The surface covered by the binder, on a putative cache sensor protein from Rhodospirillales, consisted mostly of loops, with short stretches of helix and strand. It mixed nonpolar side chains with lysines and asparagines.

Target sequence: MKYLKLITIAFSLFSFISTGWAEDRGTREEAKQLALEAASFLSKMGEEKAFSEFQNPEGIFRKKDLYVFVQDFKCNFFAHGLNPKLVGKNIWNLKNPNGRFACQDIVHATQKDGQAWTDYIFQDPHTGKLAEKTTFSIEVGHYIVMVGVYK

Starting minibinder, 71 residues: SKKEEFEEAMFEIFLLFMNPKSTEEQMKAAVKKAKKLAKKAGVSKKEIKKYAFSVLKMFPDAKDMFKELLK

This is the structural model for those sequences.
């Protein structure tokens, strides 16, 4: 008789896991490293080239669910890796449900030491729901370069 | 509190406008939730207009959301 083909049923484990979704998240360490790389790129390449590259959906600053965004110290957007339509908009007065102003907190924390981690509530783009986010910020001239990660 | 739930629902709408991957279905659901919570909290149309105006200043294409929220 011919072979009994061994059906290696990876199907049930593979189909059930949905691992691609769960494994798309950047880590805190990856977010900080990406922000430092973005800050160096902005310093070396200048605003036009850097902001264009940060907003490139196929660019080198898009890793997992991480993206770079850039504001000034008045919370005006200059680049946003997920939504470039935010450029020119101001979120100084955007109030979280806990009563805090996340962008003001980022500005104040960054002014203290030139870099900071800031925790706030934001929408997780994977779930569409509010989640705790932490964002690494670093000052580059008149700009704040940022990468966030969801907890 | 019922008012805090409404405020959270309005914040969610704001963030959906900031997210380019937001769908019309997500937006419709969020508006429906905010309308329900506004009624439960007794939130006046005047106060709803304040939140709507803050969204419209940043996102002018939110005009249909204003109309829906105020019905």
């Amino acid at each position: 008789m011919k072979y009994l083909k061994l059906i290696t049923i990876a199907f049930s484990l593979f189909s059930f896991i949905s691992t691609g979704w769960a494994e798309d998240r950047g880590t805190r360490e990856e977010a900080k490293q990406l922000a430092l790389e973005a800050a160096s790129f902005l310093s070396k390449m200048g605003e036009e080239k850097a902001f264009s590259e940060f907003q490139n959906p196929e660019g080198i600053f898009r890793k997992k669910d991480l993206y770079v965004f850039v504001q000034d110290f008045k919370c005006n957007f200059f680049a946003h890796g997920l939504n470039p339509k935010l450029v020119g908009k101001n979120i100084w007065n955007l109030k979280n449900p806990n009563g805090r102003f996340a962008c003001q907190d980022i500005v104040h924390a960054t002014q203290k030491d030139g870099q900071a981690w800031t925790d706030y509530i934001f929408q997780d783009p994977h779930t569409g729901k509010l989640a705790e986010k932490t964002t690494f910020s670093i000052e580059v001239g008149h700009y704040i370069v940022m990468v966030g990660v969801y907890k | 509190s019922k008012k805090e739930e409404f405020e959270e629902a309005m914040f969610e709408i704001f963030l959906l406008f900031m997210n380019p991957k937001s769908t019309e279905e997500q937006m419709k659901a969020a508006v429906k939730k905010a309308k329900k919570l506004a009624k439960k909290a007794g939130v006046s149309k005047k106060e709803i207009k304040k939140y709507a105006f803050s969204v419209l200043k940043m996102f002018p294409d939110a005009k249909d959301m204003f109309k829906e929220l105020l019905k």

All structures and binding outcomes were computed predictions, not measurements. The starting design, which could not be placed on the target with confidence, was the first lead.

In step 1, the variant with E to R at position 12 and L to F at position 15 was predicted to bind worse. Both mutations lay in helix 1, but neither design had a reliable pose to explain the result.

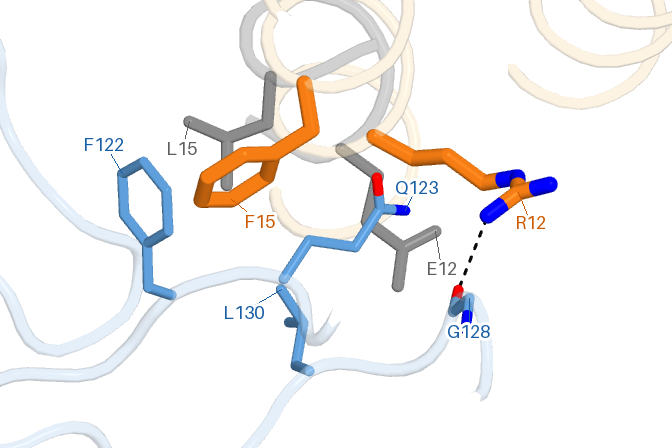
E to R at position 12 and L to F at position 15 (old side chains gray, new orange), with target F122, Q123 and L130 (blue). Here and below, any dashes link polar atoms that lie close in one sampled model; the discussion ignores those that don't recur across predictions.

In step 2, N to V at position 19 and F to P at position 59 yielded a binder expected to grip less firmly than the current lead. Helix 1 lost an amide and a loop lost an aromatic ring, with no dependable contacts to interpret.

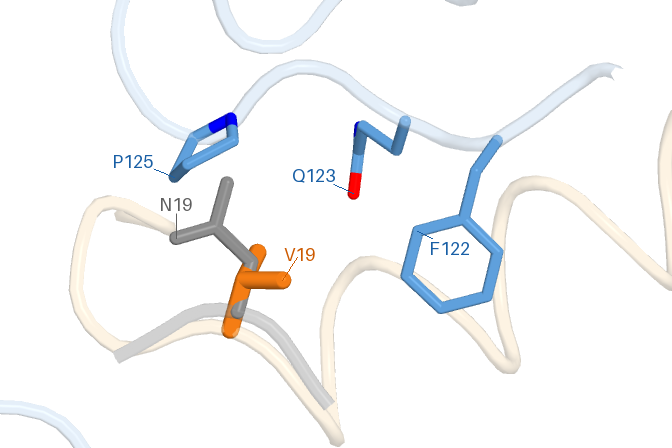
N to V at position 19, with target F122, Q123 and P125.

In step 3, with F to K at position 14 and L to R at position 15, the modelled interaction lost strength. Positive charges replaced two hydrophobic side chains on helix 1, and the placement remained uncertain.

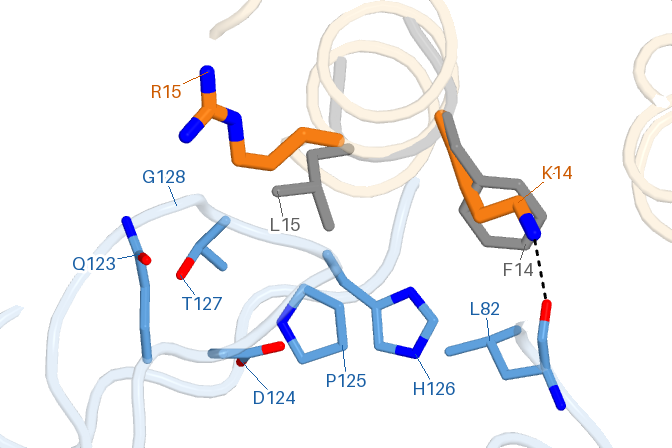
F to K at position 14 and L to R at position 15, with target L82 and Q123 through G128.

In step 4, E to D at position 8 and Q to H at position 26 left the predicted hold looser. These mutations shortened an acid in helix 1 and put a ring into helix 2, again without a credible pose.

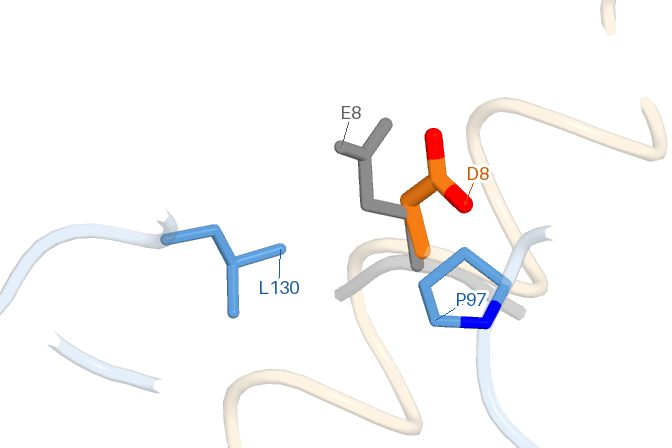
E to D at position 8, with target P97 and L130.

In step 5, the variant with F to Q at position 11 and L to R at position 15 was predicted to bind worse. As in step 3, helix 1 gave up nonpolar surface, possibly needed for docking. The starting design remained the lead.

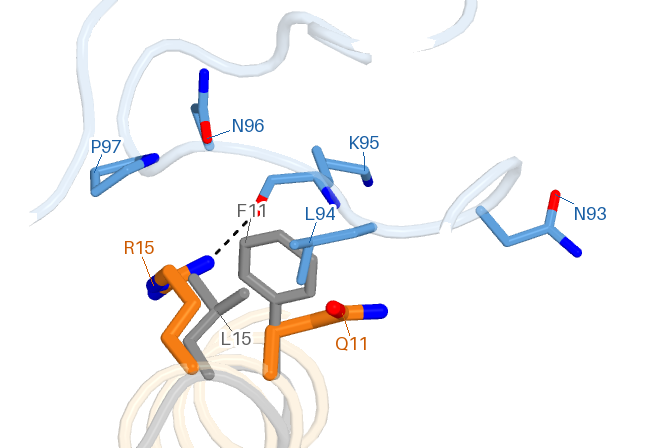
F to Q at position 11 and L to R at position 15, with target N93 through P97.

In step 6, L to A at position 16 and L to F at position 70 yielded a binder expected to grip more firmly, which became the current lead. It adopted a defined pose, with binder F11 and F14 against target L94 and F122. Neither A16 in helix 1 nor F70 in helix 4 consistently touched the target, so the benefit may have been indirect and could not be assigned to either.

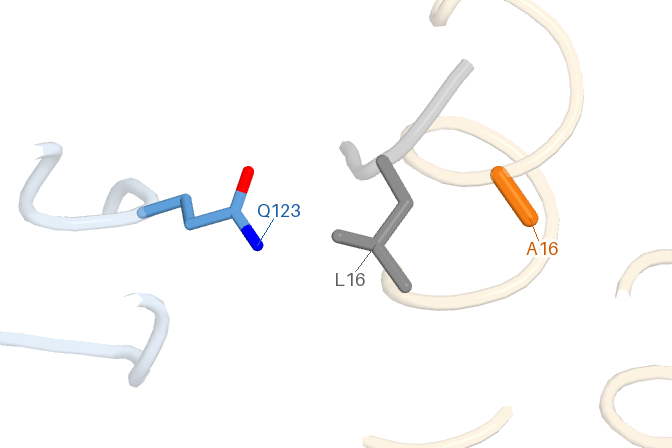
L to A at position 16, with target Q123.

In step 7, with F to W at position 11 and F to M at position 14, the computed interaction weakened. Binder F11 had rested against target L94, P97, F122 and L130, and binder F14 against L94 and F122. The variant had no reliable placement, suggesting that the larger indole, the flexible methionine or both fitted this hydrophobic patch poorly.

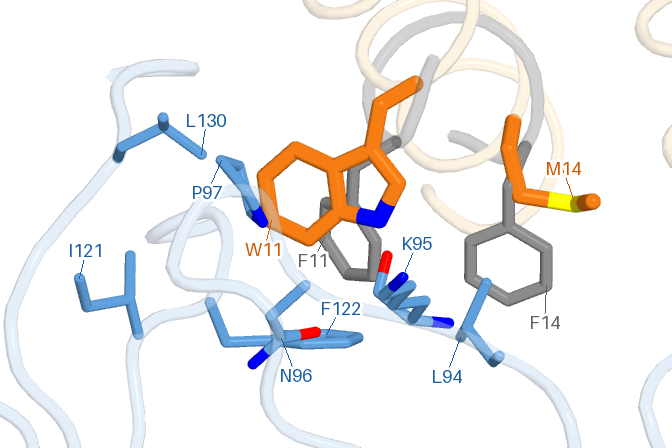
F to W at position 11 and F to M at position 14, with target L94, P97, F122 and L130.

In step 8, P to D at position 20 tightened the predicted hold and was kept. This loop residue lay against target K85 before and after, while binder F17 gained a backbone hydrogen bond to K85 and binder F59 came into contact with it. An acid plausibly suited the lysine, and removing proline may have let the backbone adjust.

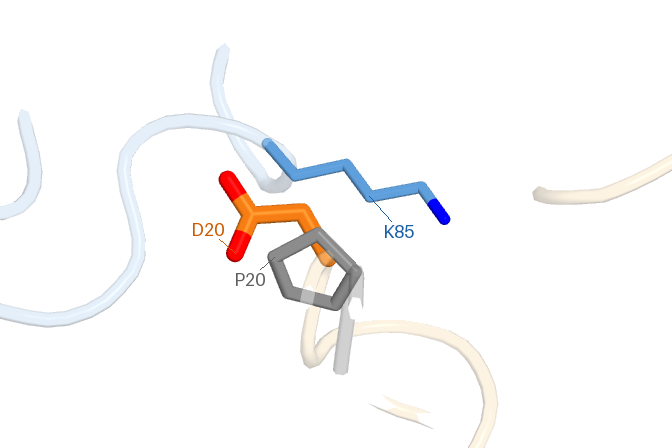
P to D at position 20, with target K85.

In step 9, the variant with L to R at position 15 and D to P at position 20 was predicted to bind far worse. Binder L15 had contacted target F122, Q123 and L130, and D20 had met K85, but the pose now became uncertain. Charge on a largely nonpolar patch was probably costly, although its effect could not be separated from the reversal of step 8.

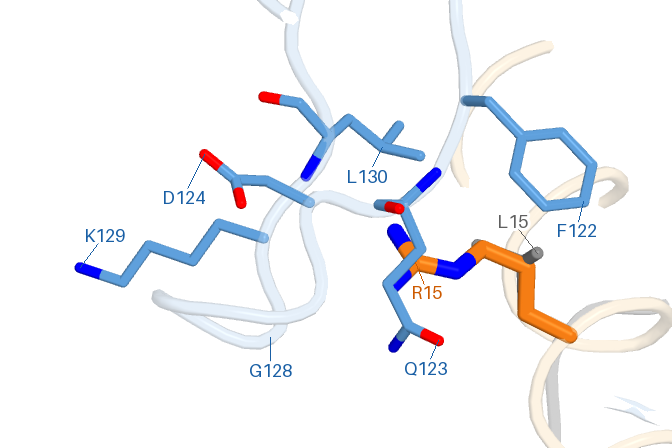
L to R at position 15, with target F122, Q123 and L130.

In step 10, F to Y at position 14 yielded a binder expected to grip far less firmly. The phenylalanine had nestled among target L86, I91, L94 and F122, and one added hydroxyl was enough to unsettle the pose. These hydrophobic neighbours probably offered it neither room nor a hydrogen-bonding partner.

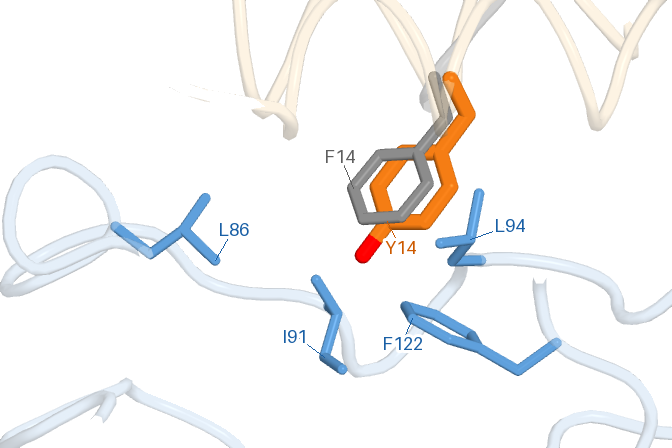
F to Y at position 14, with target L86, I91, L94 and F122.

In step 11, with F to E at position 17 and F to T at position 59, the modelled interaction lost much of its strength. Both phenylalanines had engaged target K85, and no trustworthy pose remained. Because the F17 contact was a backbone hydrogen bond, the rings may also have mattered for the binder's own shape.

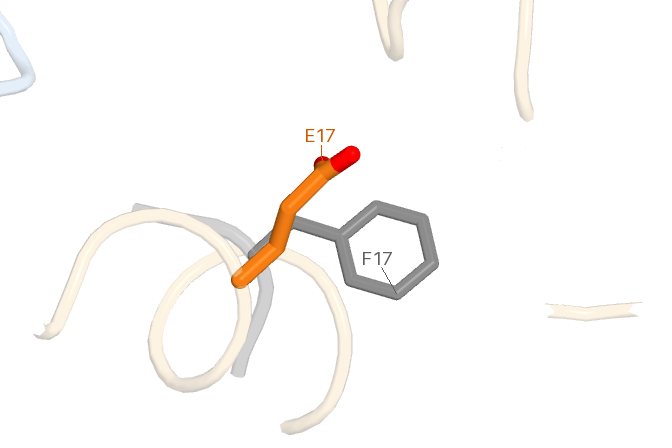
F to E at position 17, with no target residue near enough to draw.

In step 12, E to D at position 8 left the predicted hold far looser. The glutamate had lain against target P97 and L130, whereas the variant could not be docked confidently. Aspartate kept the charge but was one methylene shorter, suggesting that reach mattered here.

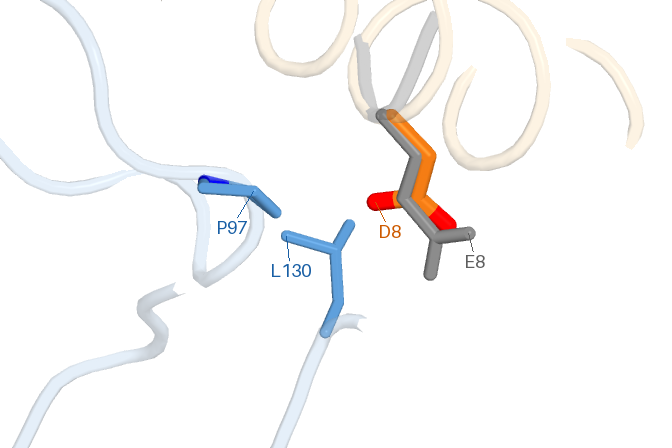
E to D at position 8, with target P97 and L130.

In step 13, the variant with E to Y at position 7 was predicted to bind better and replaced the step 8 design as the current lead. This helix 1 position exchanged a salt bridge with target K95 for packing against K95, P97 and G99, so a broad ring apparently served this loop better than a charge. Elsewhere, binder D20 formed a salt bridge with K85 and binder Y51 reached L94. Binder M18 traded packing on N83 and F122 for a backbone hydrogen bond to N83, and binder M58 left I91.

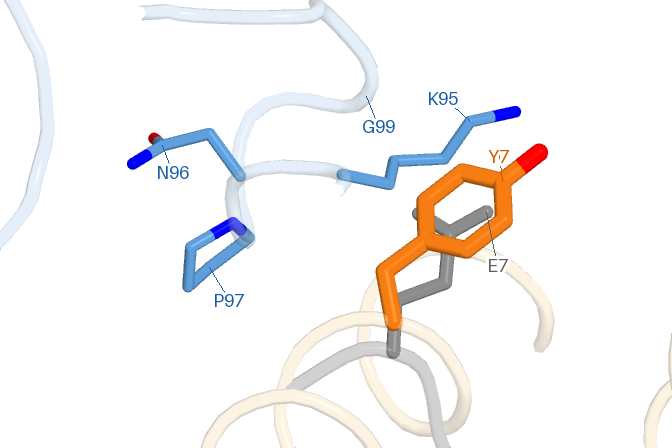
E to Y at position 7, with target K95, P97 and G99.

In step 14, E to I at position 12 and K to E at position 50 yielded a binder expected to grip far more firmly, and both were retained. Binder E12 had only grazed target L130, whereas the nonpolar isoleucine settled against it. Position 50, in helix 3, made no persistent contact in either form, though its share of the gain was unknown. Binder M18 swapped its hydrogen bond back for packing on N83 and F122, and binder N19 gained a hydrogen bond to Q123.

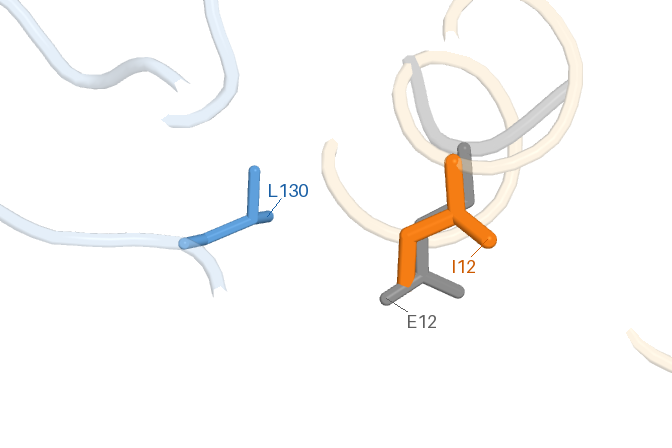
E to I at position 12, with target L130.

In step 15, with L to T at position 15, M to S at position 18 and V to Y at position 55, the computed interaction weakened sharply. Binder T15 kept target Q123 but lost F122, and S18 made only a backbone hydrogen bond to N83 where methionine had covered N83, L86 and F122. Binder I12 also left L130, and hydrogen bonds to target Q123 and K95 disappeared. Fuller contact with target L94 by Y55 in helix 3 apparently could not offset the smaller, polar side chains on helix 1.

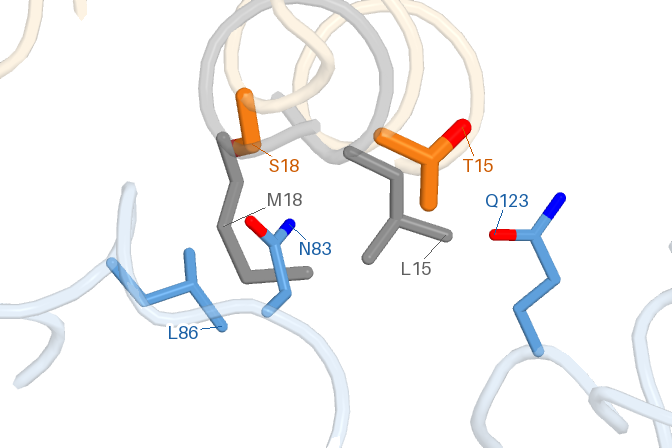
L to T at position 15 and M to S at position 18, with target N83, L86 and Q123.

In step 16, E to M at position 4, F to L at position 11 and I to M at position 12 left the predicted hold much looser. On helix 1, M4 leaned on target P97, which glutamate had only brushed, and M12 preserved contact with L130. Binder L11 kept L94 and L130 but lost P97 and F122, making the missing ring a likely, though unisolated, cause. The salt bridge from binder E47 to target K95 also broke.

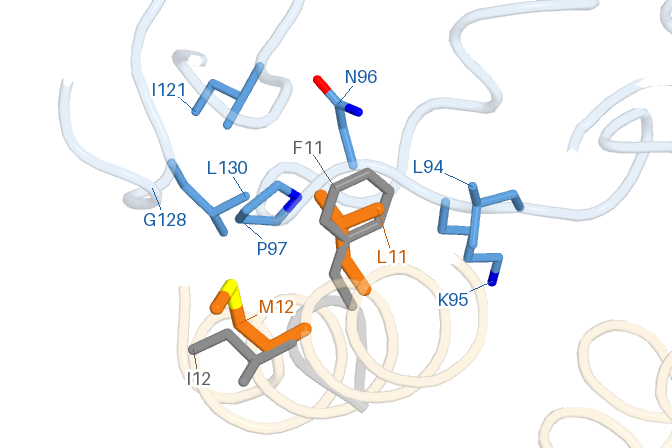
F to L at position 11 and I to M at position 12, with target L94, P97 and L130.

In step 17, the variant with S to A at position 22, Y to R at position 51 and S to A at position 54 was predicted to bind better and became the lead. In helix 3, Y51 had hydrogen-bonded to the backbone of target K95. R51 bonded to that of N93 instead, stayed against K95 and reached F101, perhaps compensating for the like charge of K95. Position 54 still touched target N93, loop position 22 made no stable contact, and binder I12 left L130. No single mutation could be credited.

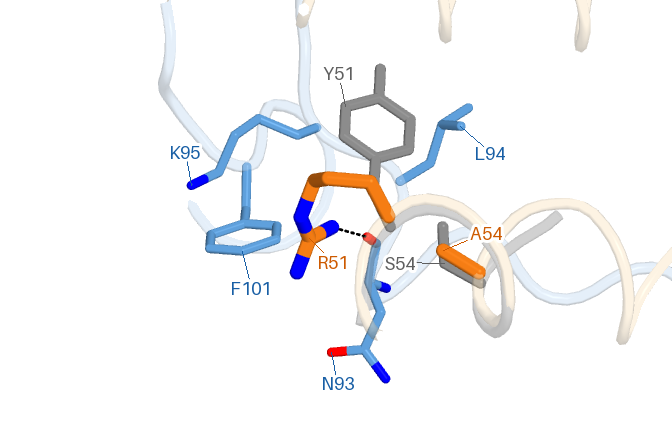
Y to R at position 51 and S to A at position 54, with target N93, K95 and F101.

The best design overall combined the mutations of steps 6, 8, 13, 14 and 17, and was predicted to bind far better than the start, with a confidently modelled interface.

Final sequence: SKKEEFYEAMFIIFLAFMNDKATEEQMKAAVKKAKKLAKKAGVSKKEIKERAFAVLKMFPDAKDMFKELFK

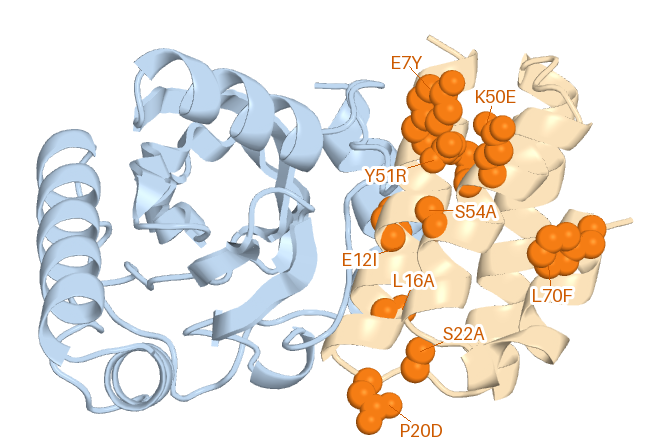
The final complex, with the target pale blue, the binder pale orange and side chains that differ from the start as orange spheres.

The predictions favored a hydrophobic face on helix 1, with phenylalanines at 11 and 14, leucine at 15 and methionine at 18 covering target L86, L94, P97, F122 and L130. Around it, they favored tyrosine at 7 and glutamate at 8 against target P97, and aspartate at 20 beside K85. Binder N19, E47, R51 and M58 completed the rim, while nonpolar I12 and A16, each introduced alongside another mutation, ended up against the target's own F14. The predictions disfavored a hydroxyl on the ring at binder position 14, a shorter acid at 8, and combinations that resized the central hydrophobic residues, made them polar or removed the rings at 17 and 59.